# Shaping a minibinder against a DRTGG domain

Our starting design was a helical minibinder of 80 residues, which laid its first two helices across a mostly helical face of a DRTGG domain-containing protein from Bacillota. Every structure and outcome here was predicted by a model, and none was tested in an experiment.

The target: MKIEEIAGILNAEILTDFSNEDTDIVYGFASDLMSDVLAYANNESLLVTGLNNMQVIRTAEMMDMSTVLFVRGKRPGKDLLDLASENSVTVLATNYTMFKTCGLLVLNGMKGIESNE

The starting design: PSAKERREHKQALKELARRLYKRAHKEYEKKHGTGEETQRKLDGLYGQLLDLFVELVENNVSVAEAEKRMLKLISDFMNQ

Let me walk you along the interface. On binder helix 1, K10, Q11, K14 and R18 faced an acidic patch formed by target E61 and D64. Further along, binder Y21 lay against target S35 and L38, while binder H25 and E29 approached target D36 and Y40. From helix 2, Y46 reached toward target M34, Q55 and T59. Both helices touched target M62.

## Helix 2 and the target's methionines

In the first round, the F53A variant was predicted to bind more weakly than the running best, our starting design. Binder F53 had rested against target M62, and aromatic rings pair well with methionine's flexible, sulfur-containing side chain. Alanine was presumably too short to do that job, although the variant could not be placed reliably on the target, so its contacts were unknown.

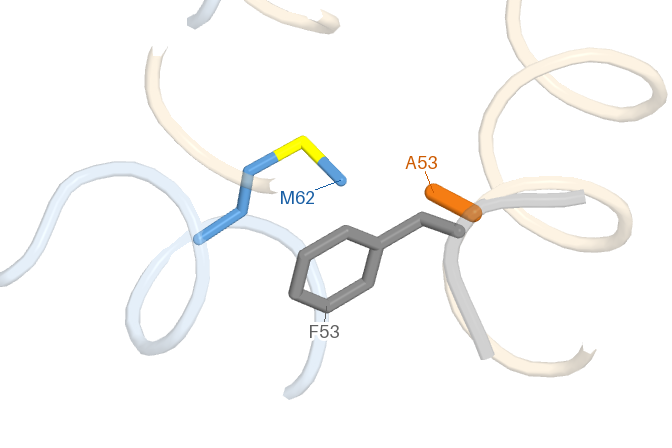
F53A beside target M62, with the old side chain in gray, the new one in orange and target residues in blue. Throughout, dashed lines are the polar contacts of just the one model drawn; the text follows the consensus of the predictions, so the two can differ.

Round two tried Y46T, and predicted affinity improved greatly over the running best. The tyrosine had spread across target M34, S35, L38, Q55 and T59, hydrogen bonding to T59. Threonine kept contact with S35 and L38 and bonded to Q55 instead. Meanwhile, binder L50 reached target M62 and binder Y21 reached target A39, though some other helix 1 contacts fell away. My reading is that removing the bulky ring let the neighbors settle in. Y46T was carried forward.

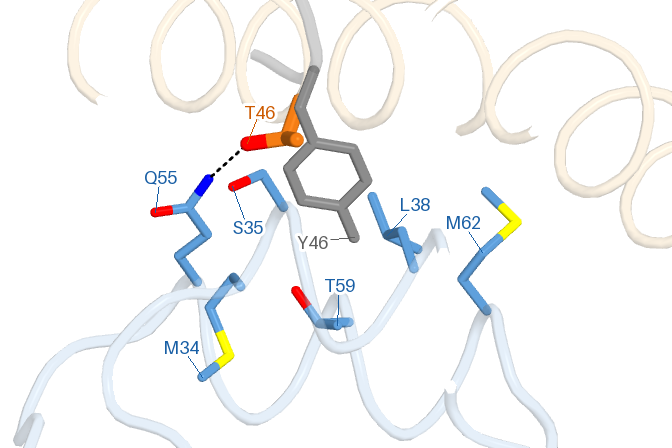
Y46T among target M34, S35, L38, Q55, T59 and M62.

Relative to that running best, K10H/T46W in round three was expected to bind far worse. Histidine gave up the lysine's salt bridge to target E61. Tryptophan made broad contact, including with target M62, and bonded to target T59, but the contacts just gained by binder Y21 and L50 disappeared. That fitted the idea of crowding at position 46, though either substitution could have contributed to the loss.

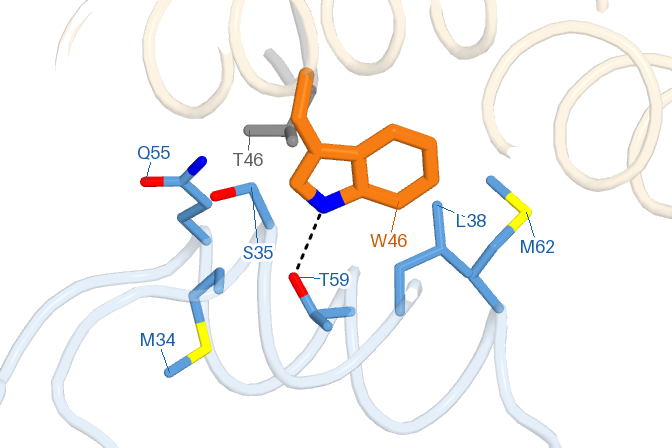
T46W among target M34, S35, L38, Q55, T59 and M62.

In round four, the Q39L variant showed computed binding on par with the running best. Binder Q39 had leaned on L33, in a target loop, and leucine did the same. A greasier side chain apparently added little there, and the glutamine stayed.

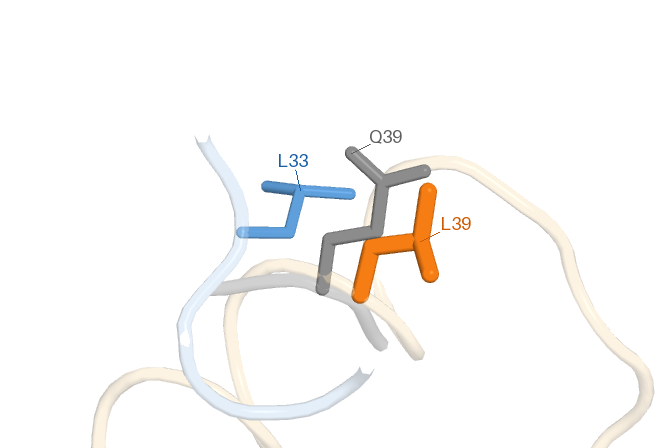
Q39L next to target L33.

Round five brought F53L, and modelled affinity diminished versus the running best. Leucine still touched target M62, but binder A17 lost its contact with that methionine. Taken with the alanine result, this suggested that M62 was better served by a broad aromatic face than by a smaller aliphatic group.

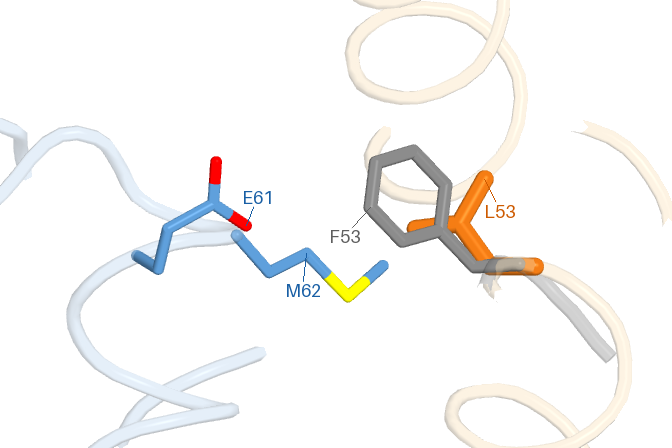
F53L near target E61 and M62.

## Helix 1 and the edges of the site

Relative to the running best, Y21L in round six was predicted to bind far worse. The binder's tyrosine had covered target S35, L38 and A39, whereas leucine only grazed L38. Binder L50 also came away from target R58. A flat ring probably spanned this stretch of target helix in a way that a shorter, branched side chain could not.

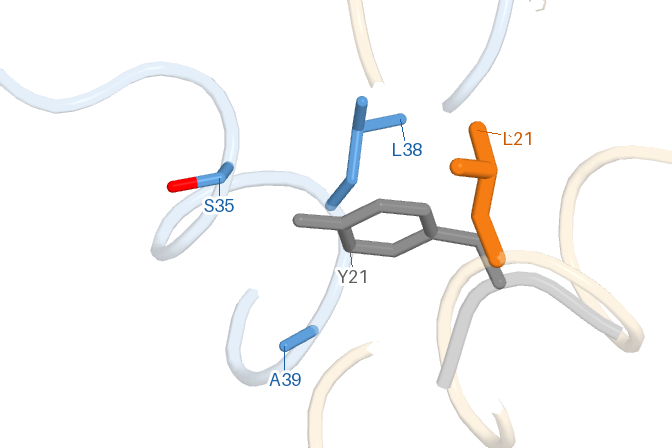
Y21L facing target S35, L38 and A39.

In round seven, the K14R variant was expected to bind much more weakly than the running best. Lysine had formed salt bridges with both target E61 and D64. Arginine kept the bond to the E61 backbone but bridged only to D64. Its neighbors suffered too: binder Q11 lost its hydrogen bond to target D64, and binder R18 lost its hold on target M62. With the charge unchanged, the larger head group had probably disturbed a closely fitted polar network.

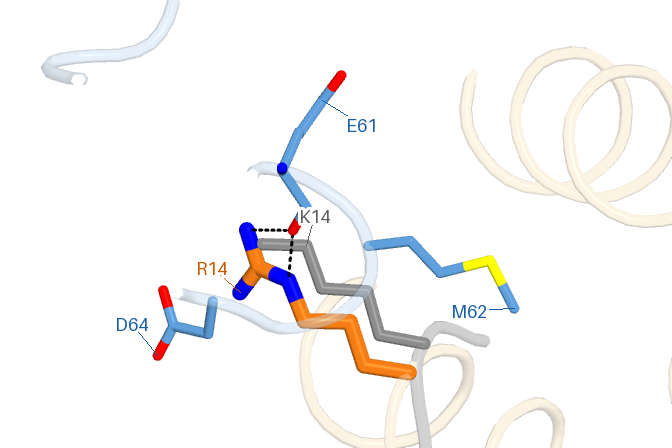
K14R beside target E61, M62 and D64.

Round eight tested Q39I, and predicted affinity stayed about level with the running best. Isoleucine lay against target L33, just as glutamine and leucine had. This contact seemed fairly indifferent to side chain shape, and the substitution was not kept.

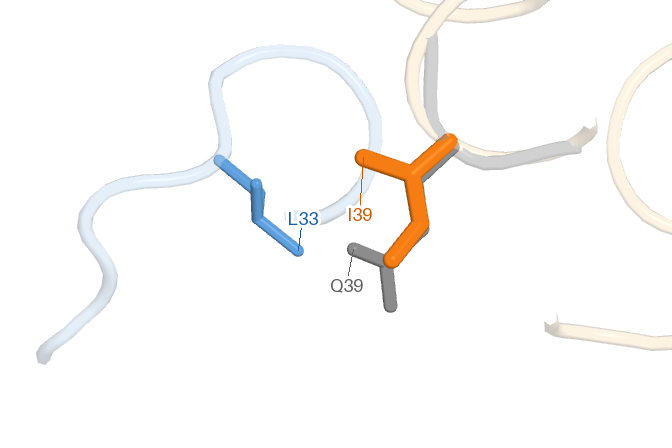
Q39I next to target L33.

Relative to the running best, Y21F/Q39G in round nine was computed to bind better. Phenylalanine kept a ring against target S35 and L38, while contact with target A39 passed to binder K22. Glycine only brushed target L33 and S35, and binder D43 traded a hydrogen bond to target S35 for one to the backbone of target M34. Shedding the hydroxyl may have helped, or making room near the loop, but neither substitution was tested alone. Both joined Y46T in the running best.

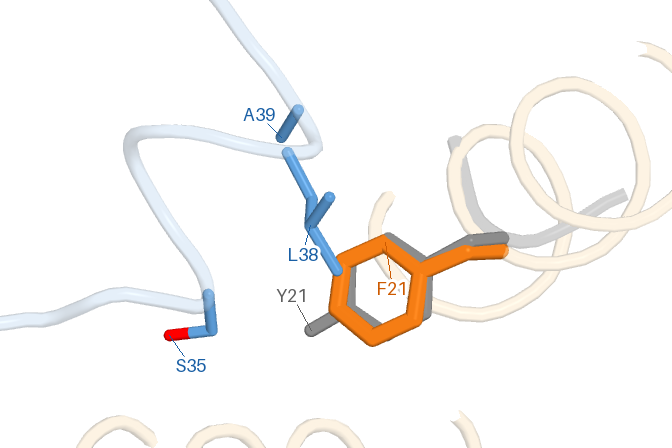
Y21F facing target S35, L38 and A39.

In round ten, the E29P variant showed modelled binding comparable to the running best. The binder's glutamate had hydrogen bonded to target Y40 while sitting near another negative charge, target D36. Proline made no lasting contact. Relief from repulsion may have offset the lost bond and any strain that proline put on the helix. We moved on without it.

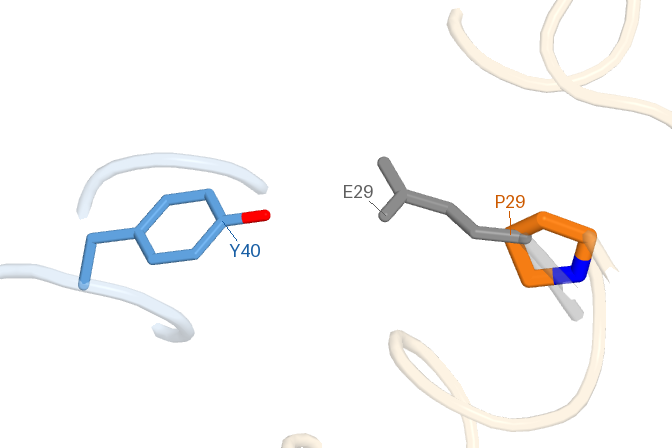
E29P near target Y40.

## Around the target's acidic residues

Round eleven tried R18H, and predicted affinity fell sharply versus the running best. The binder's arginine had done several jobs: a salt bridge with target D64, a hydrogen bond to the backbone of target M62, and packing against M62 and M63. Histidine kept M63 and found the backbone of target L38, but the salt bridge vanished, as did binder Q11's bond to D64. A short, mostly neutral ring apparently lacked the reach and charge that this patch called for.

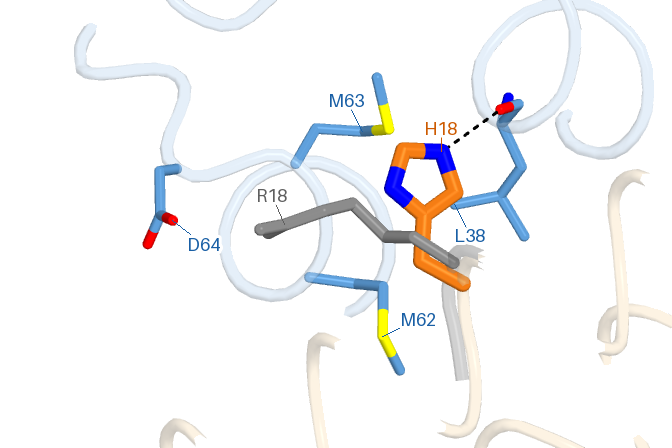
R18H among target L38, M62, M63 and D64.

Relative to the running best, R18S/F21W in round twelve was expected to bind far worse. Serine held on to none of the arginine's partners. Tryptophan covered target S35, L38 and A39 and bonded to the S35 backbone. Given the previous round, losing the arginine was a plausible cause, but the pairing left tryptophan's own effect unresolved.

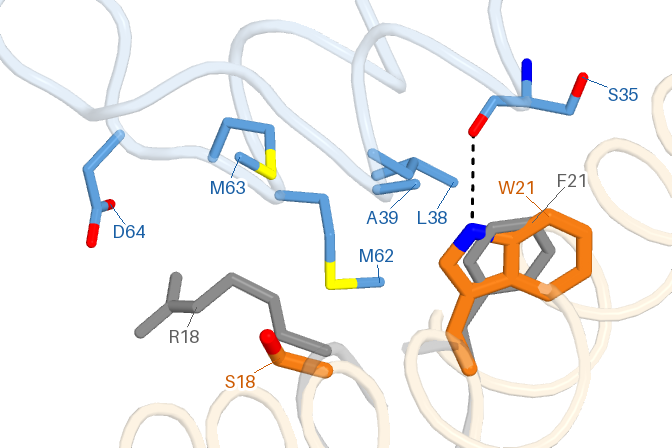
R18S/F21W with target S35, L38, A39, M62, M63 and D64.

In round thirteen, the K10N/L50K variant was predicted to bind much more weakly than the running best. Asparagine lost the salt bridge to target E61. Binder L50 had nestled against target R58, T59 and M62, and the lysine replacing it bonded to target Q55 and T59 but brought a positive charge beside R58. Binder K14 and A17 also lost contact with target M62. Both the missing salt bridge and a charge in a largely nonpolar contact could have been costly, and this round could not separate them.

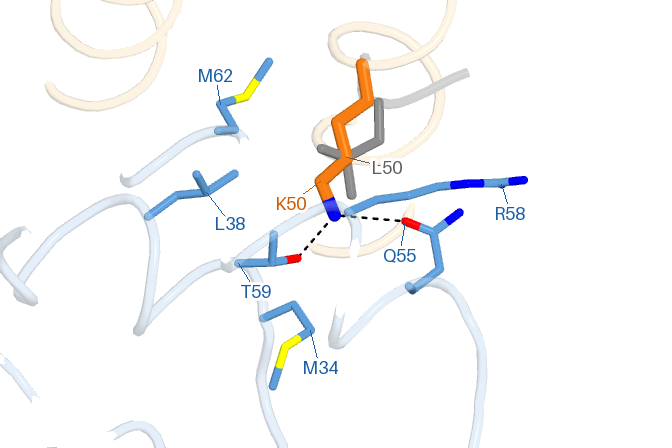
L50K among target M34, L38, Q55, R58, T59 and M62.

Round fourteen brought E29R, and computed affinity improved over the running best. Arginine gave up the hydrogen bond to target Y40 and only skimmed Y40 and D36, while binder D43 regained its bond to target S35. Direct contacts at position 29 explained little. Since proline had removed the negative charge without benefit, I would infer that a positive charge near target D36 helped at a distance. E29R was carried forward.

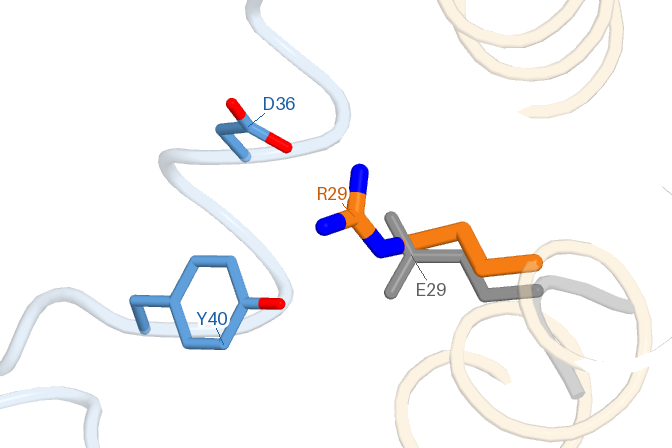
E29R near target D36 and Y40.

## The surface around target M34 and L38

Relative to the running best, T46L in round fifteen was predicted to bind about the same. By now the binder's threonine sat against target M34 and L38, and leucine kept both contacts, although binder L50 slipped off target T59. The site seemed to accept a moderate aliphatic side chain with no need for a hydroxyl. Threonine stayed.

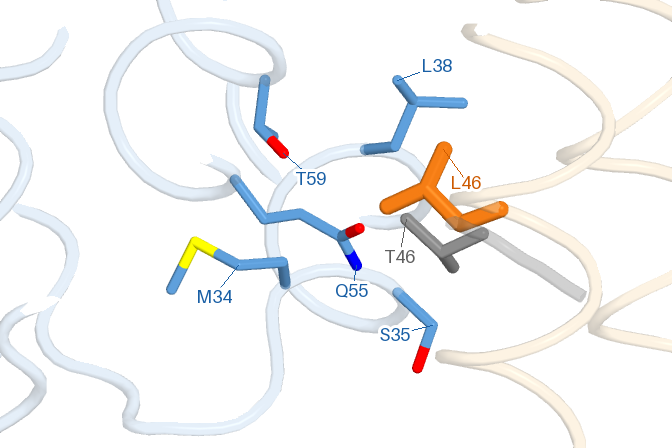
T46L among target M34, S35, L38, Q55 and T59.

In round sixteen, the T46Q variant was expected to bind more weakly than the running best. Glutamine kept the threonine's contacts, added target S35 and hydrogen bonded to target Q55 and T59. Binder L50 again lost T59, but that had been tolerated with leucine. More likely, the new bonds did not repay the cost of stripping water from the amide.

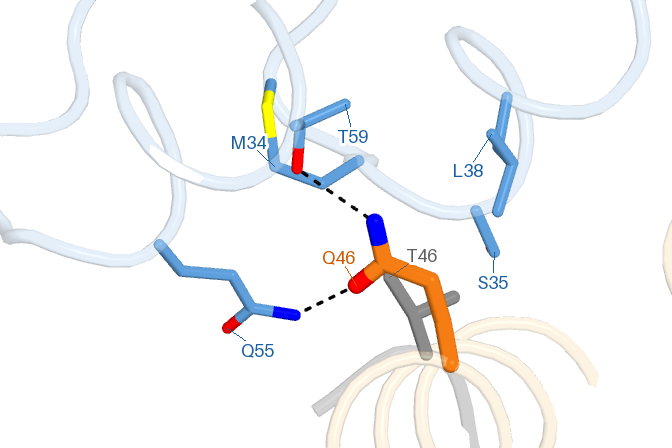
T46Q among target M34, S35, L38, Q55 and T59.

## The whole interface

The best design overall came from round fourteen. It carried Y21F/E29R/Q39G/Y46T and was predicted to bind far better than the start, with a confidently modelled interface.

Its sequence: PSAKERREHKQALKELARRLFKRAHKEYRKKHGTGEETGRKLDGLTGQLLDLFVELVENNVSVAEAEKRMLKLISDFMNQ

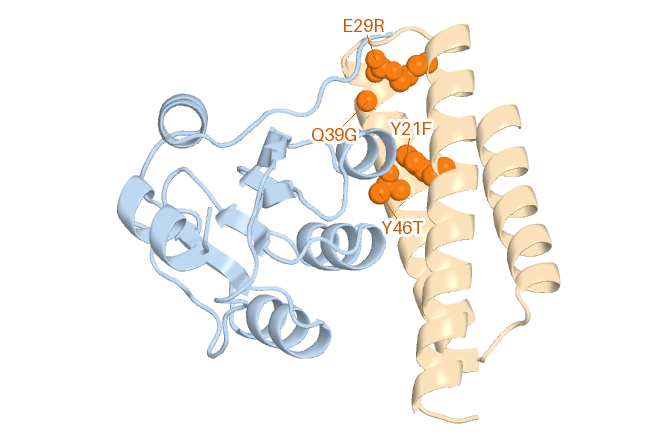
The final complex, with the target in pale blue, the binder in pale orange and the side chains that differ from the start as orange spheres.

So what did this target want? At target E61 and D64, the predictions favored positive side chains of particular shapes: lysine at binder position 14 and arginine at 18. Binder K10 added a salt bridge, though it was never changed alone. Around target M62, they favored phenylalanine at binder position 53 and, less certainly, leucine at 50. Against target S35 and L38, they favored an aromatic ring at binder position 21, and beside target M34, a modest side chain such as threonine or leucine at 46.

The edges were more forgiving. Binder position 39 accepted several side chains, with glycine favored in combination with F21, and position 29 did best with arginine near target D36.

The predictions argued against shrinking the rings at binder positions 21 and 53, disturbing the network around 14 and 18, placing a bulky ring or a long polar side chain at 46, and probably putting a charge at 50. On this surface, a side chain that fitted with its neighbors seemed to matter more than one that collected extra hydrogen bonds.